Designing a minibinder against a FimD/PapC C-terminal domain protein

The target is a FimD/PapC C-terminal domain-containing protein from Providencia.

Target sequence: MPTKGAIVLANFQAKRGARVLLKLEHANKPIAFGTQVSVIENEKHVTGGIVANGGEVYLSGVPEKSVIIVKWGNNHNQQCKVPLLLSLKNEKIQIIERTCE

Starting binder sequence: QSLEEIIEALIEALKNGKLTEKIFKKYAKKLSKHGGEASKYFKELYDKLDFDDKIELLFGLFNYLTLIRAGYSPSEALKNLKNFIKKIASQ

The predicted pose of the binder on its target:
Amino acid sequence: MPTKGAIVLANFQAKRGARVLLKLEHANKPIAFGTQVSVIENEKHVTGGIVANGGEVYLSGVPEKSVIIVKWGNNHNQQCKVPLLLSLKNEKIQIIERTCE
Amino acid sequence: QSLEEIIEALIEALKNGKLTEKIFKKYAKKLSKHGGEASKYFKELYDKLDFDDKIELLFGLFNYLTLIRAGYSPSEALKNLKNFIKKIASQ
Repeated sequence: MPTKGAIVLANFQAKRGARVLLKLEHANKPIAFGTQVSVIENEKHVTGGIVANGGEVYLSGVPEKSVIIVKWGNNHNQQCKVPLLLSLKNEKIQIIERTCE
Repeated sequence: QSLEEIIEALIEALKNGKLTEKIFKKYAKKLSKHGGEASKYFKELYDKLDFDDKIELLFGLFNYLTLIRAGYSPSEALKNLKNFIKKIASQ
């Protein structure tokens, strides 16, 4: 059985990253309800979410530097990206508004 | 009170910086009485998770409900939730 200390260490490593409420717009409109969002760090998918009402998506485990990718289709013009730089010192949810281009 | 209303209340408390262990426990009791597969996973895992992992589970449940409301099939939404839970358990 894994020890309590080993489980706690793994949880600390997995909990690195910010909790973010990201409010997303594209072409002056909120990103559509149900749109998938991916968080990419160094070309790797690290976390993601689904857009709710008002272009809002709740993300956890967001690294200090990432690119947010939003896709609503397979065509080149059916996606947009958001470079994101944020502080990991804040333990509270960070509310961030961005235009996705 | 519907499952959606319970999850949205917890999200609102989190957004306002007011989600405490006491508030979470109050709504967790309501969730444990609710039917459905998503509620079953919450009930089985809640007491095993620390507070931060409970927040992670809340995000997973919210994404699950968002997928259902967006018109994804229940099986697709549950698959997403199960993958999210595996990620929490493996961390």

Every structure and binding outcome here is a computed prediction, not a measurement.

The starting binder is the first parent. Its T66 rests on target F33, I50 and A52, and its Y72 grazes target G34 and Q36. Is predicted binding better after T66Y and Y72F, or not? It is worse, so the parent stays. The candidate cannot be placed reliably on the target. Tyrosine may be too bulky at 66, though Y72F could also contribute.

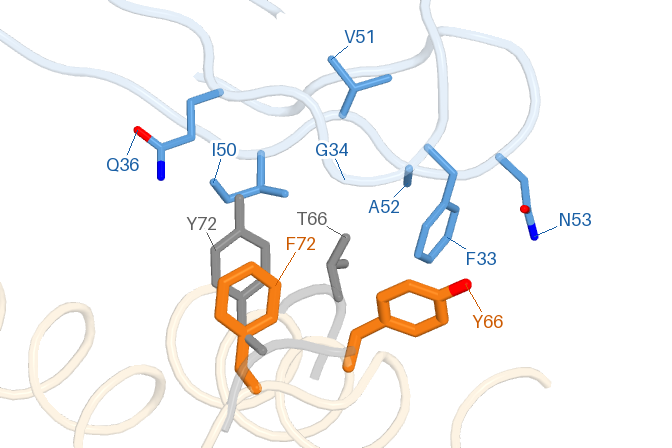
T66Y and Y72F are overlaid on the parent's pose near target F33, Q36 and I50, with old side chains gray, new ones orange and target residues blue. Each close-up shows one of several predicted models, with close polar atoms joined by dashes; the text follows the consensus of the predictions, so the two can differ.

Binder T66 still lies on target F33, I50 and A52, while binder N80 has no lasting contact. Gain, loss or no change from T66I and N80Y? A large predicted gain, making this the new parent. I66 keeps threonine's contacts and adds target V51, and Y80 reaches target I7, F12 and I50. Binder N63 gains a hydrogen bond to the target's I50 backbone, and binder F84 meets target F12. Both substitutions plausibly bury more nonpolar surface, and neither can be credited alone.

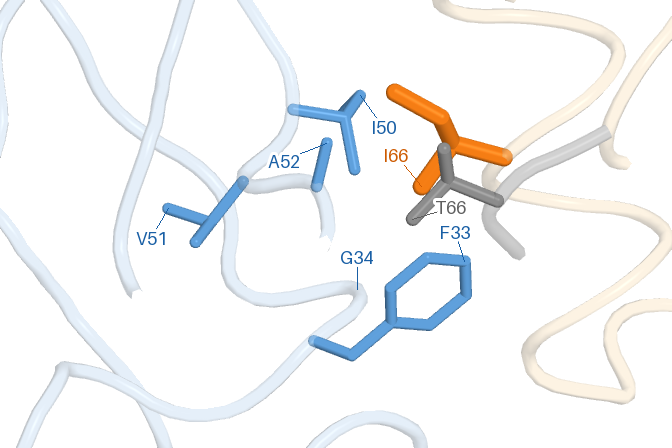
T66I is shown beside target F33, I50, V51 and A52.

Binder L67 and Y80 share target I7 and I50, and Y80 also touches target F12. In what direction, if any, would L67V and Y80I move predicted binding? Sharply downward. The binder shifts, V67 retains only I50, and I80 has no stable partner. These shorter side chains probably cannot span the same hydrophobic patch.

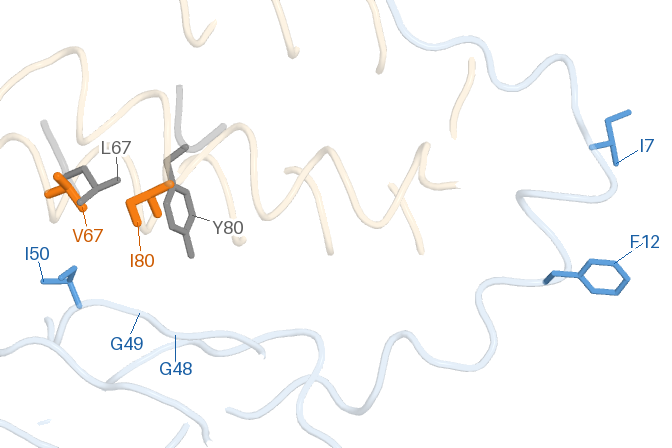
L67V and Y80I are shown near target I7, F12 and I50.

Binder K79 brushes target L9, next to where Y80 covers target I7, F12 and I50. With K79F and Y80M, is the candidate predicted to be stronger than the parent, or weaker? Much weaker. Neither new residue settles on the target, and binder N63 and I66 lose packing against target I50 and V51, respectively. Hydrophobicity alone seems insufficient at 80, where a ring may matter.

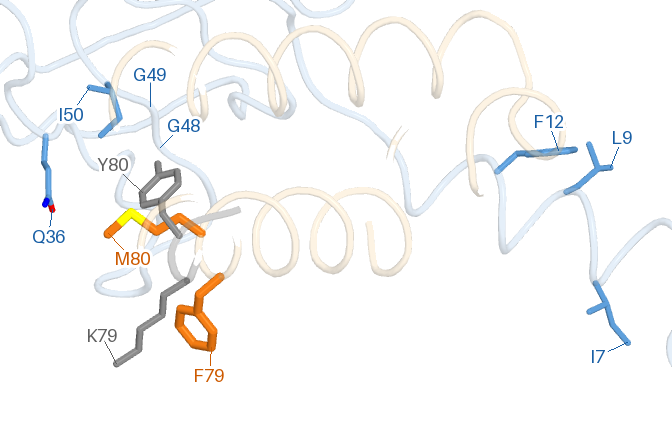
K79F and Y80M are shown near target I7, L9, F12 and I50.

Binder I11 touches target Y58, and binder A70 touches target F33. Binder N63 fits against target G49 and I50, hydrogen-bonding to the latter's backbone. Is predicted binding better after I11L, N63F and A70S? No, it is far worse, and no dependable complex emerges. N63F is a reasonable suspect because its bulky side chain cannot hydrogen-bond, but it is not tested alone.

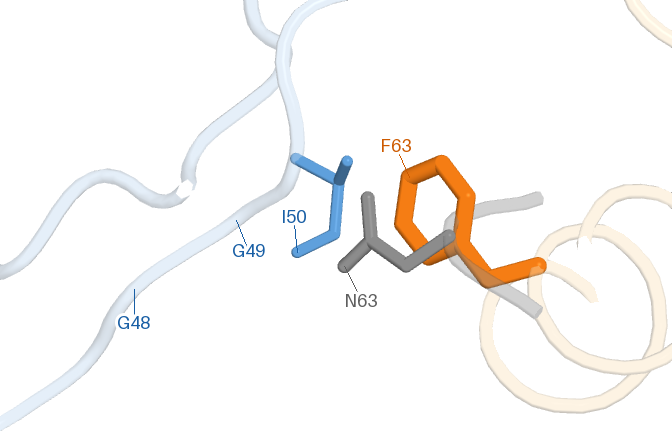
N63F is overlaid on the parent's pose beside target G48, G49 and I50.

Binder L14 skims target I93, while N63 holds its place on target G49 and I50. Gain, loss or no change from L14Y and N63Y? A large predicted loss, again with an uncertain placement. There may be too little room for a ring at 63, so close to the target's backbone, although added bulk at 14 could also hurt.

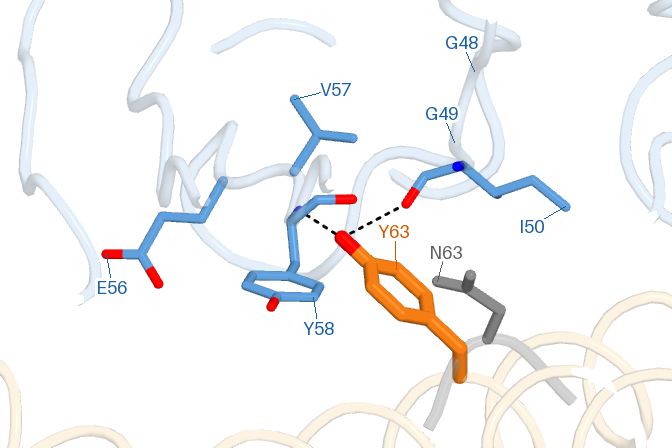
N63Y is shown with target G49, I50 and Y58.

Along binder helix 4, F62 contacts target A52 and Y58, I66 covers target F33 and I50 through A52, and L67 meets target I7 and I50. Which way, if any, would F62N, I66K and L67A move predicted binding? Steeply downward. The binder docks differently, with N62 disengaged, K66 on target N53 and A67 on target F33. Polar, charged and small replacements probably dismantle the helix's hydrophobic face.

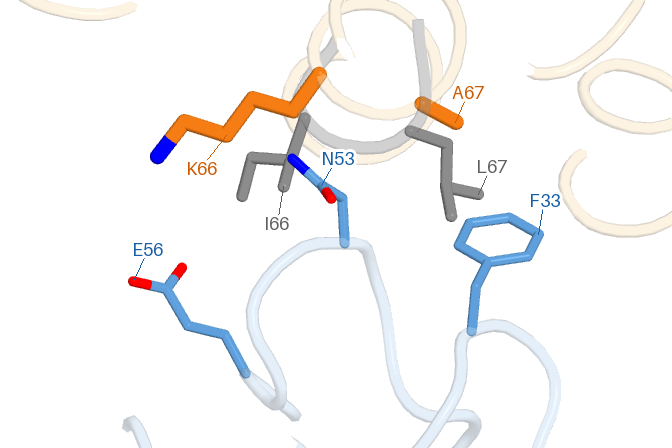
I66K and L67A are shown near target F33, N53 and E56, with the parent overlaid on the new pose.

Binder I11 rests on target Y58, binder Y72 on target T3 and I7, and binder K87 just reaches target F12. Do I11L, Y72K and K87R make a stronger predicted binder, or a weaker one? A stronger one, which becomes the parent. L11 keeps Y58, K72 loses steady contact, and R87 lies against target T47. As the binder shifts, its Y80 leaves target I7 and its F84 leaves target F12. The arginine contact may help, though its share is unknown. Leucine at 11 is tolerated here, so it is an unlikely cause of the earlier loss alongside N63F and A70S.

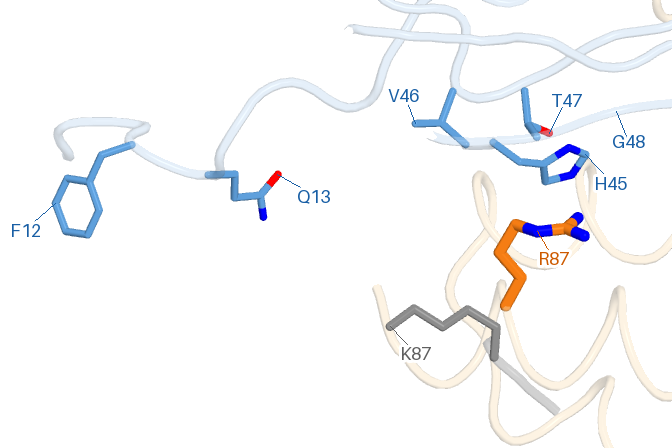
K87R is shown near target F12, V46 and T47.

Binder F62 spans target A52 and Y58, a turn away from I66 on target F33, I50, V51 and A52. Is predicted binding better after F62L and I66L, or not? It is worse. L62 gives up A52 and L66 gives up V51. Both remain hydrophobic, which suggests that side-chain shape matters too.

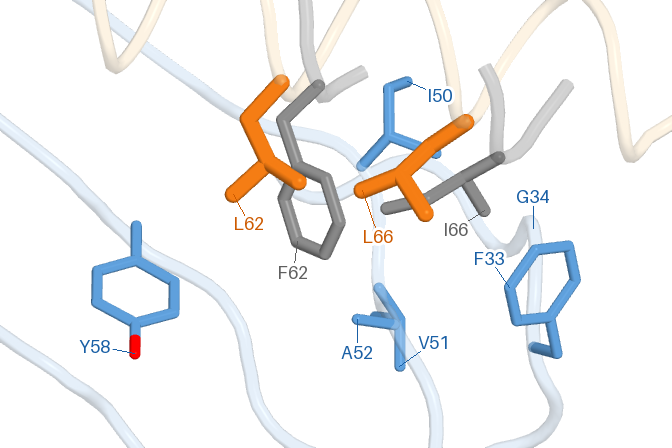
F62L and I66L are shown with target F33, V51, A52 and Y58.

Binder L14 now sits against target I93, and F62 against target A52 and Y58. Gain, loss or no change from L14A and F62L? A predicted loss. A14 hardly reaches I93, and L62 holds no steady contact. The binder shifts, and despite new contacts from its E8 and K15, its L11 leaves target Y58 and its D50 and D53 lose salt bridges to target R16. Smaller side chains may seat the binder less securely.

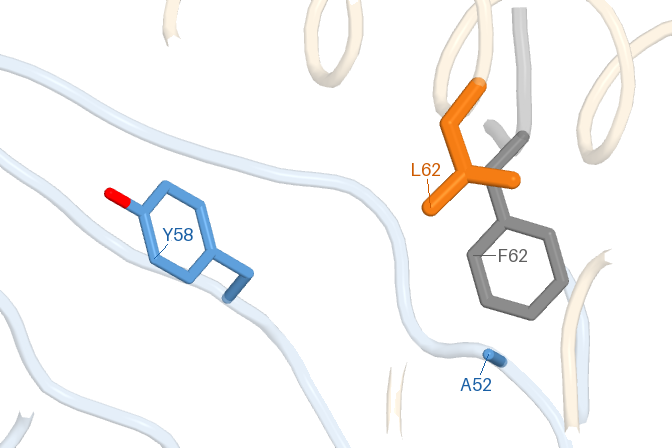
F62L is shown beside target A52 and Y58.

Binder L11 touches target Y58, and binder I55 touches target R19. In this parent, Y80 lies on target I50 and hydrogen-bonds to the target's G49 backbone. In what direction, if any, would L11F, I55V and Y80F move predicted binding? Far downward. F11 keeps Y58, but V55 loses R19, and F80 touches G49 and I50 without the hydrogen bond. The missing hydroxyl, the shorter reach at 55 or the extra bulk at 11 could each contribute.

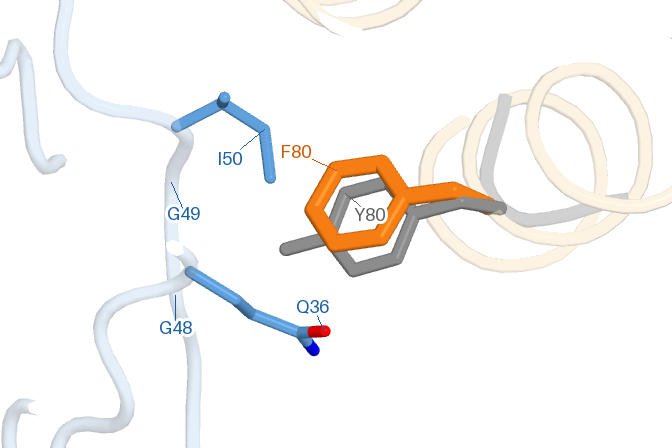
Y80F is shown near target G49 and I50, with the parent overlaid on the new pose.

Binder I66 and A70 both lean on target F33, and I66 also covers target I50, V51 and A52. Is a candidate with I66A and A70V expected to bind more strongly than the parent, or more weakly? Far more weakly. A66 keeps only F33 and I50, while V70 touches F33 and adds target G34. Extra bulk at 70 apparently cannot replace the packing lost at 66.

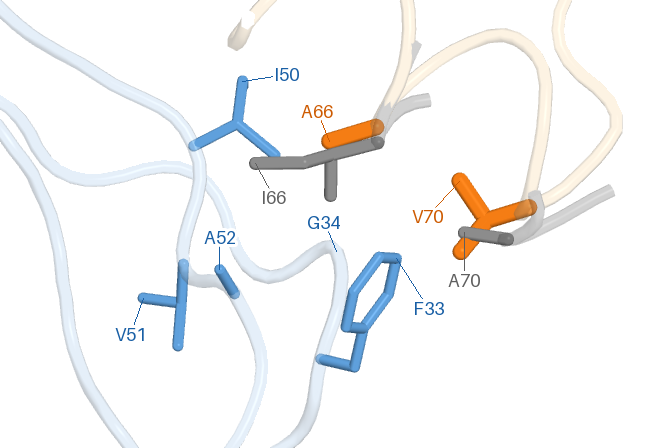
I66A and A70V are shown with target F33, G34, I50, V51 and A52.

Binder K15, E56 and L67 contact target L21, S60 and I50, respectively. Is predicted binding better after K15A, E56P and L67I, or not? It is much worse. The candidate adopts another orientation, with A15 on target N53, P56 on target Y58 and I93, and I67 without a regular partner. Proline lacks the backbone NH that helices use for hydrogen bonding, so it may disturb helix 4.

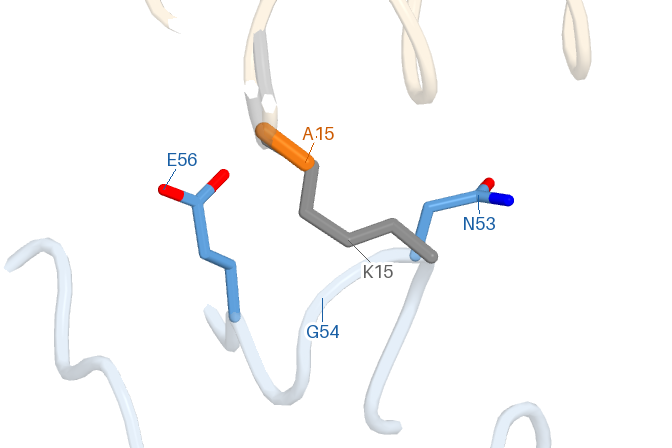
K15A is shown near target N53, G54 and E56, with the parent overlaid on the new pose.

Binder F59 nestles among target R19, Y58, L59 and S60, binder N63 bonds to the target's I50 backbone, and binder L3 has no lasting contact. Gain, loss or no change from L3A, F59E and N63F? A large predicted loss, with no trustworthy placement. Trading a well-packed ring for a charge at 59 is probably costly, and a ring at 63 is again suspect.

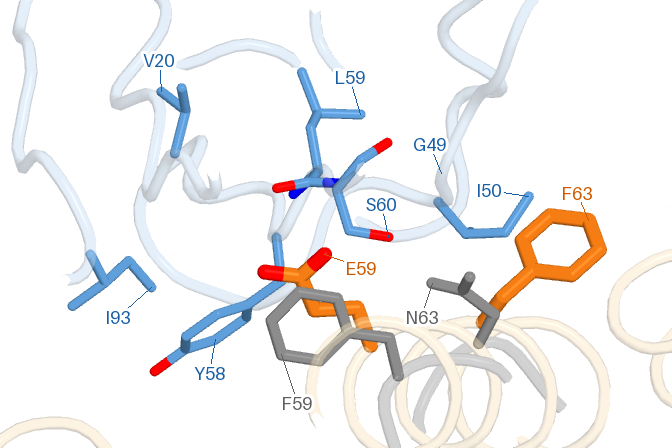
F59E and N63F are overlaid on the parent's pose near target G49, I50, Y58, L59 and S60.

Binder E56 touches target S60, F62 spans target A52 and Y58, and I66 covers the patch around target F33 and I50. Which way, if any, would E56A, F62L and I66P move predicted binding? Sharply downward. The modelled complex is too uncertain to assign contacts. Proline at 66 may bend helix 4 where it packs closely, on top of any cost from the other two substitutions.

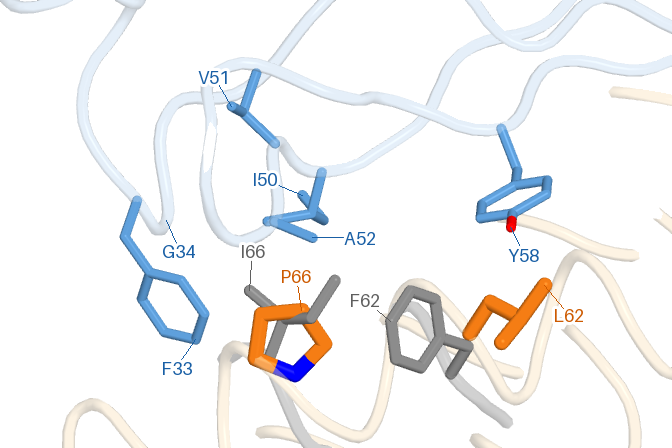
I66P and F62L are overlaid on the parent's pose near target F33, I50, A52 and Y58.

Binder E56 rests on target S60, while binder N63 lies along target G49 and I50 with its hydrogen bond to the backbone. Do E56D and N63D give a stronger predicted binder, or a weaker one? A stronger one, which becomes the parent. D56 keeps S60 and adds a salt bridge to target R19. D63, nearly the same size as asparagine, preserves both the packing and the hydrogen bond. The new charge pair is a plausible reason, though neither substitution is tested alone.

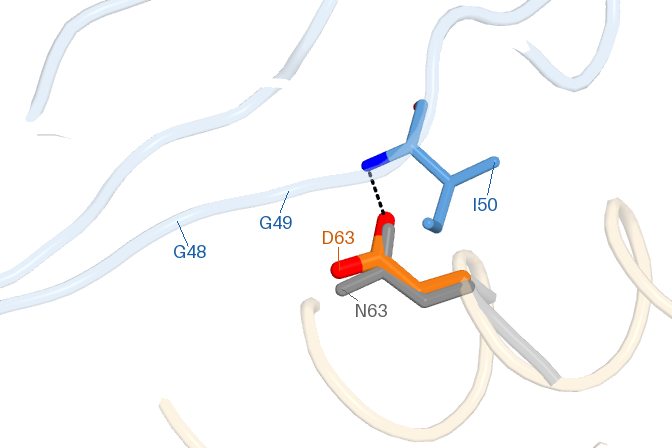
N63D is shown beside target G48, G49 and I50.

Binder R69 lies against target F33, and binder R87 against target T47. Is predicted binding better after R69V and R87K, or not? It is far worse. V69 still meets F33, but K87 only skims target H45, V46 and T47, and binder D56 leaves target S60. Arginine's length and flat tip may suit either site better than the shorter replacements do.

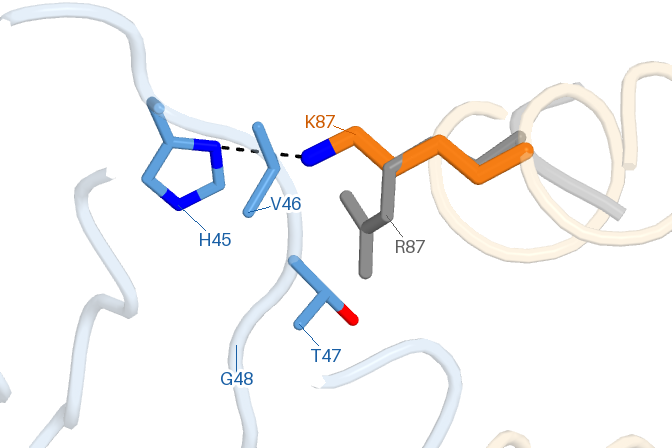
R87K is shown near target H45, V46 and T47.

The best design overall is the candidate that adds E56D and N63D to the inherited I11L, T66I, Y72K, N80Y and K87R. It is predicted to bind far better than the starting binder, and its interface is modelled with confidence.

Final binder sequence: QSLEEIIEALLEALKNGKLTEKIFKKYAKKLSKHGGEASKYFKELYDKLDFDDKIDLLFGLFDYLILIRAGKSPSEALKYLKNFIKRIASQ

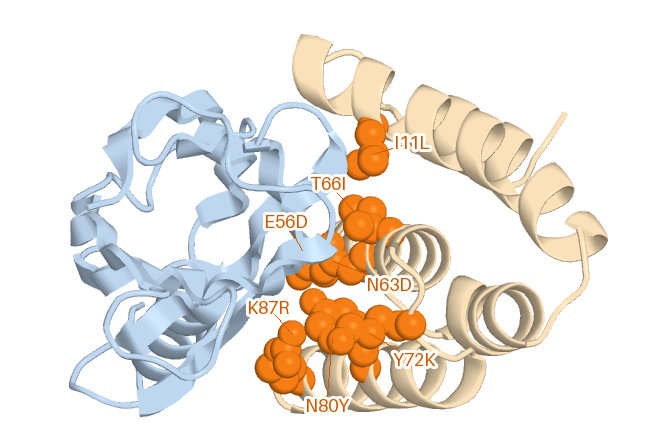
The final complex is shown with the target pale blue, the binder pale orange and the side chains that differ from the start as orange spheres.

The predictions favor a binder whose helix 4 carries the interface, with phenylalanines at 59 and 62 around target Y58, isoleucine at 66 on target F33 and I50 through A52, and leucine at 67 on target I50. Within that hydrophobic face, they favor a short polar side chain at 63, aspartate or asparagine, that bonds to the target's I50 backbone. Binder aspartates at 50, 52, 53 and 56 pair with target R16 and R19. Support comes from binder L11 on target Y58, L14 on target I93, I55 on target R19, Y80 on target I50, and arginines at 69 and 87 on target F33 and T47.

The predictions disfavor rings at 63, prolines in helix 4, charges at 59 or 66, much larger or smaller residues at 66, and shorter side chains at 62, 67 or 80. Because every candidate combines substitutions, each of these single-position preferences remains an inference.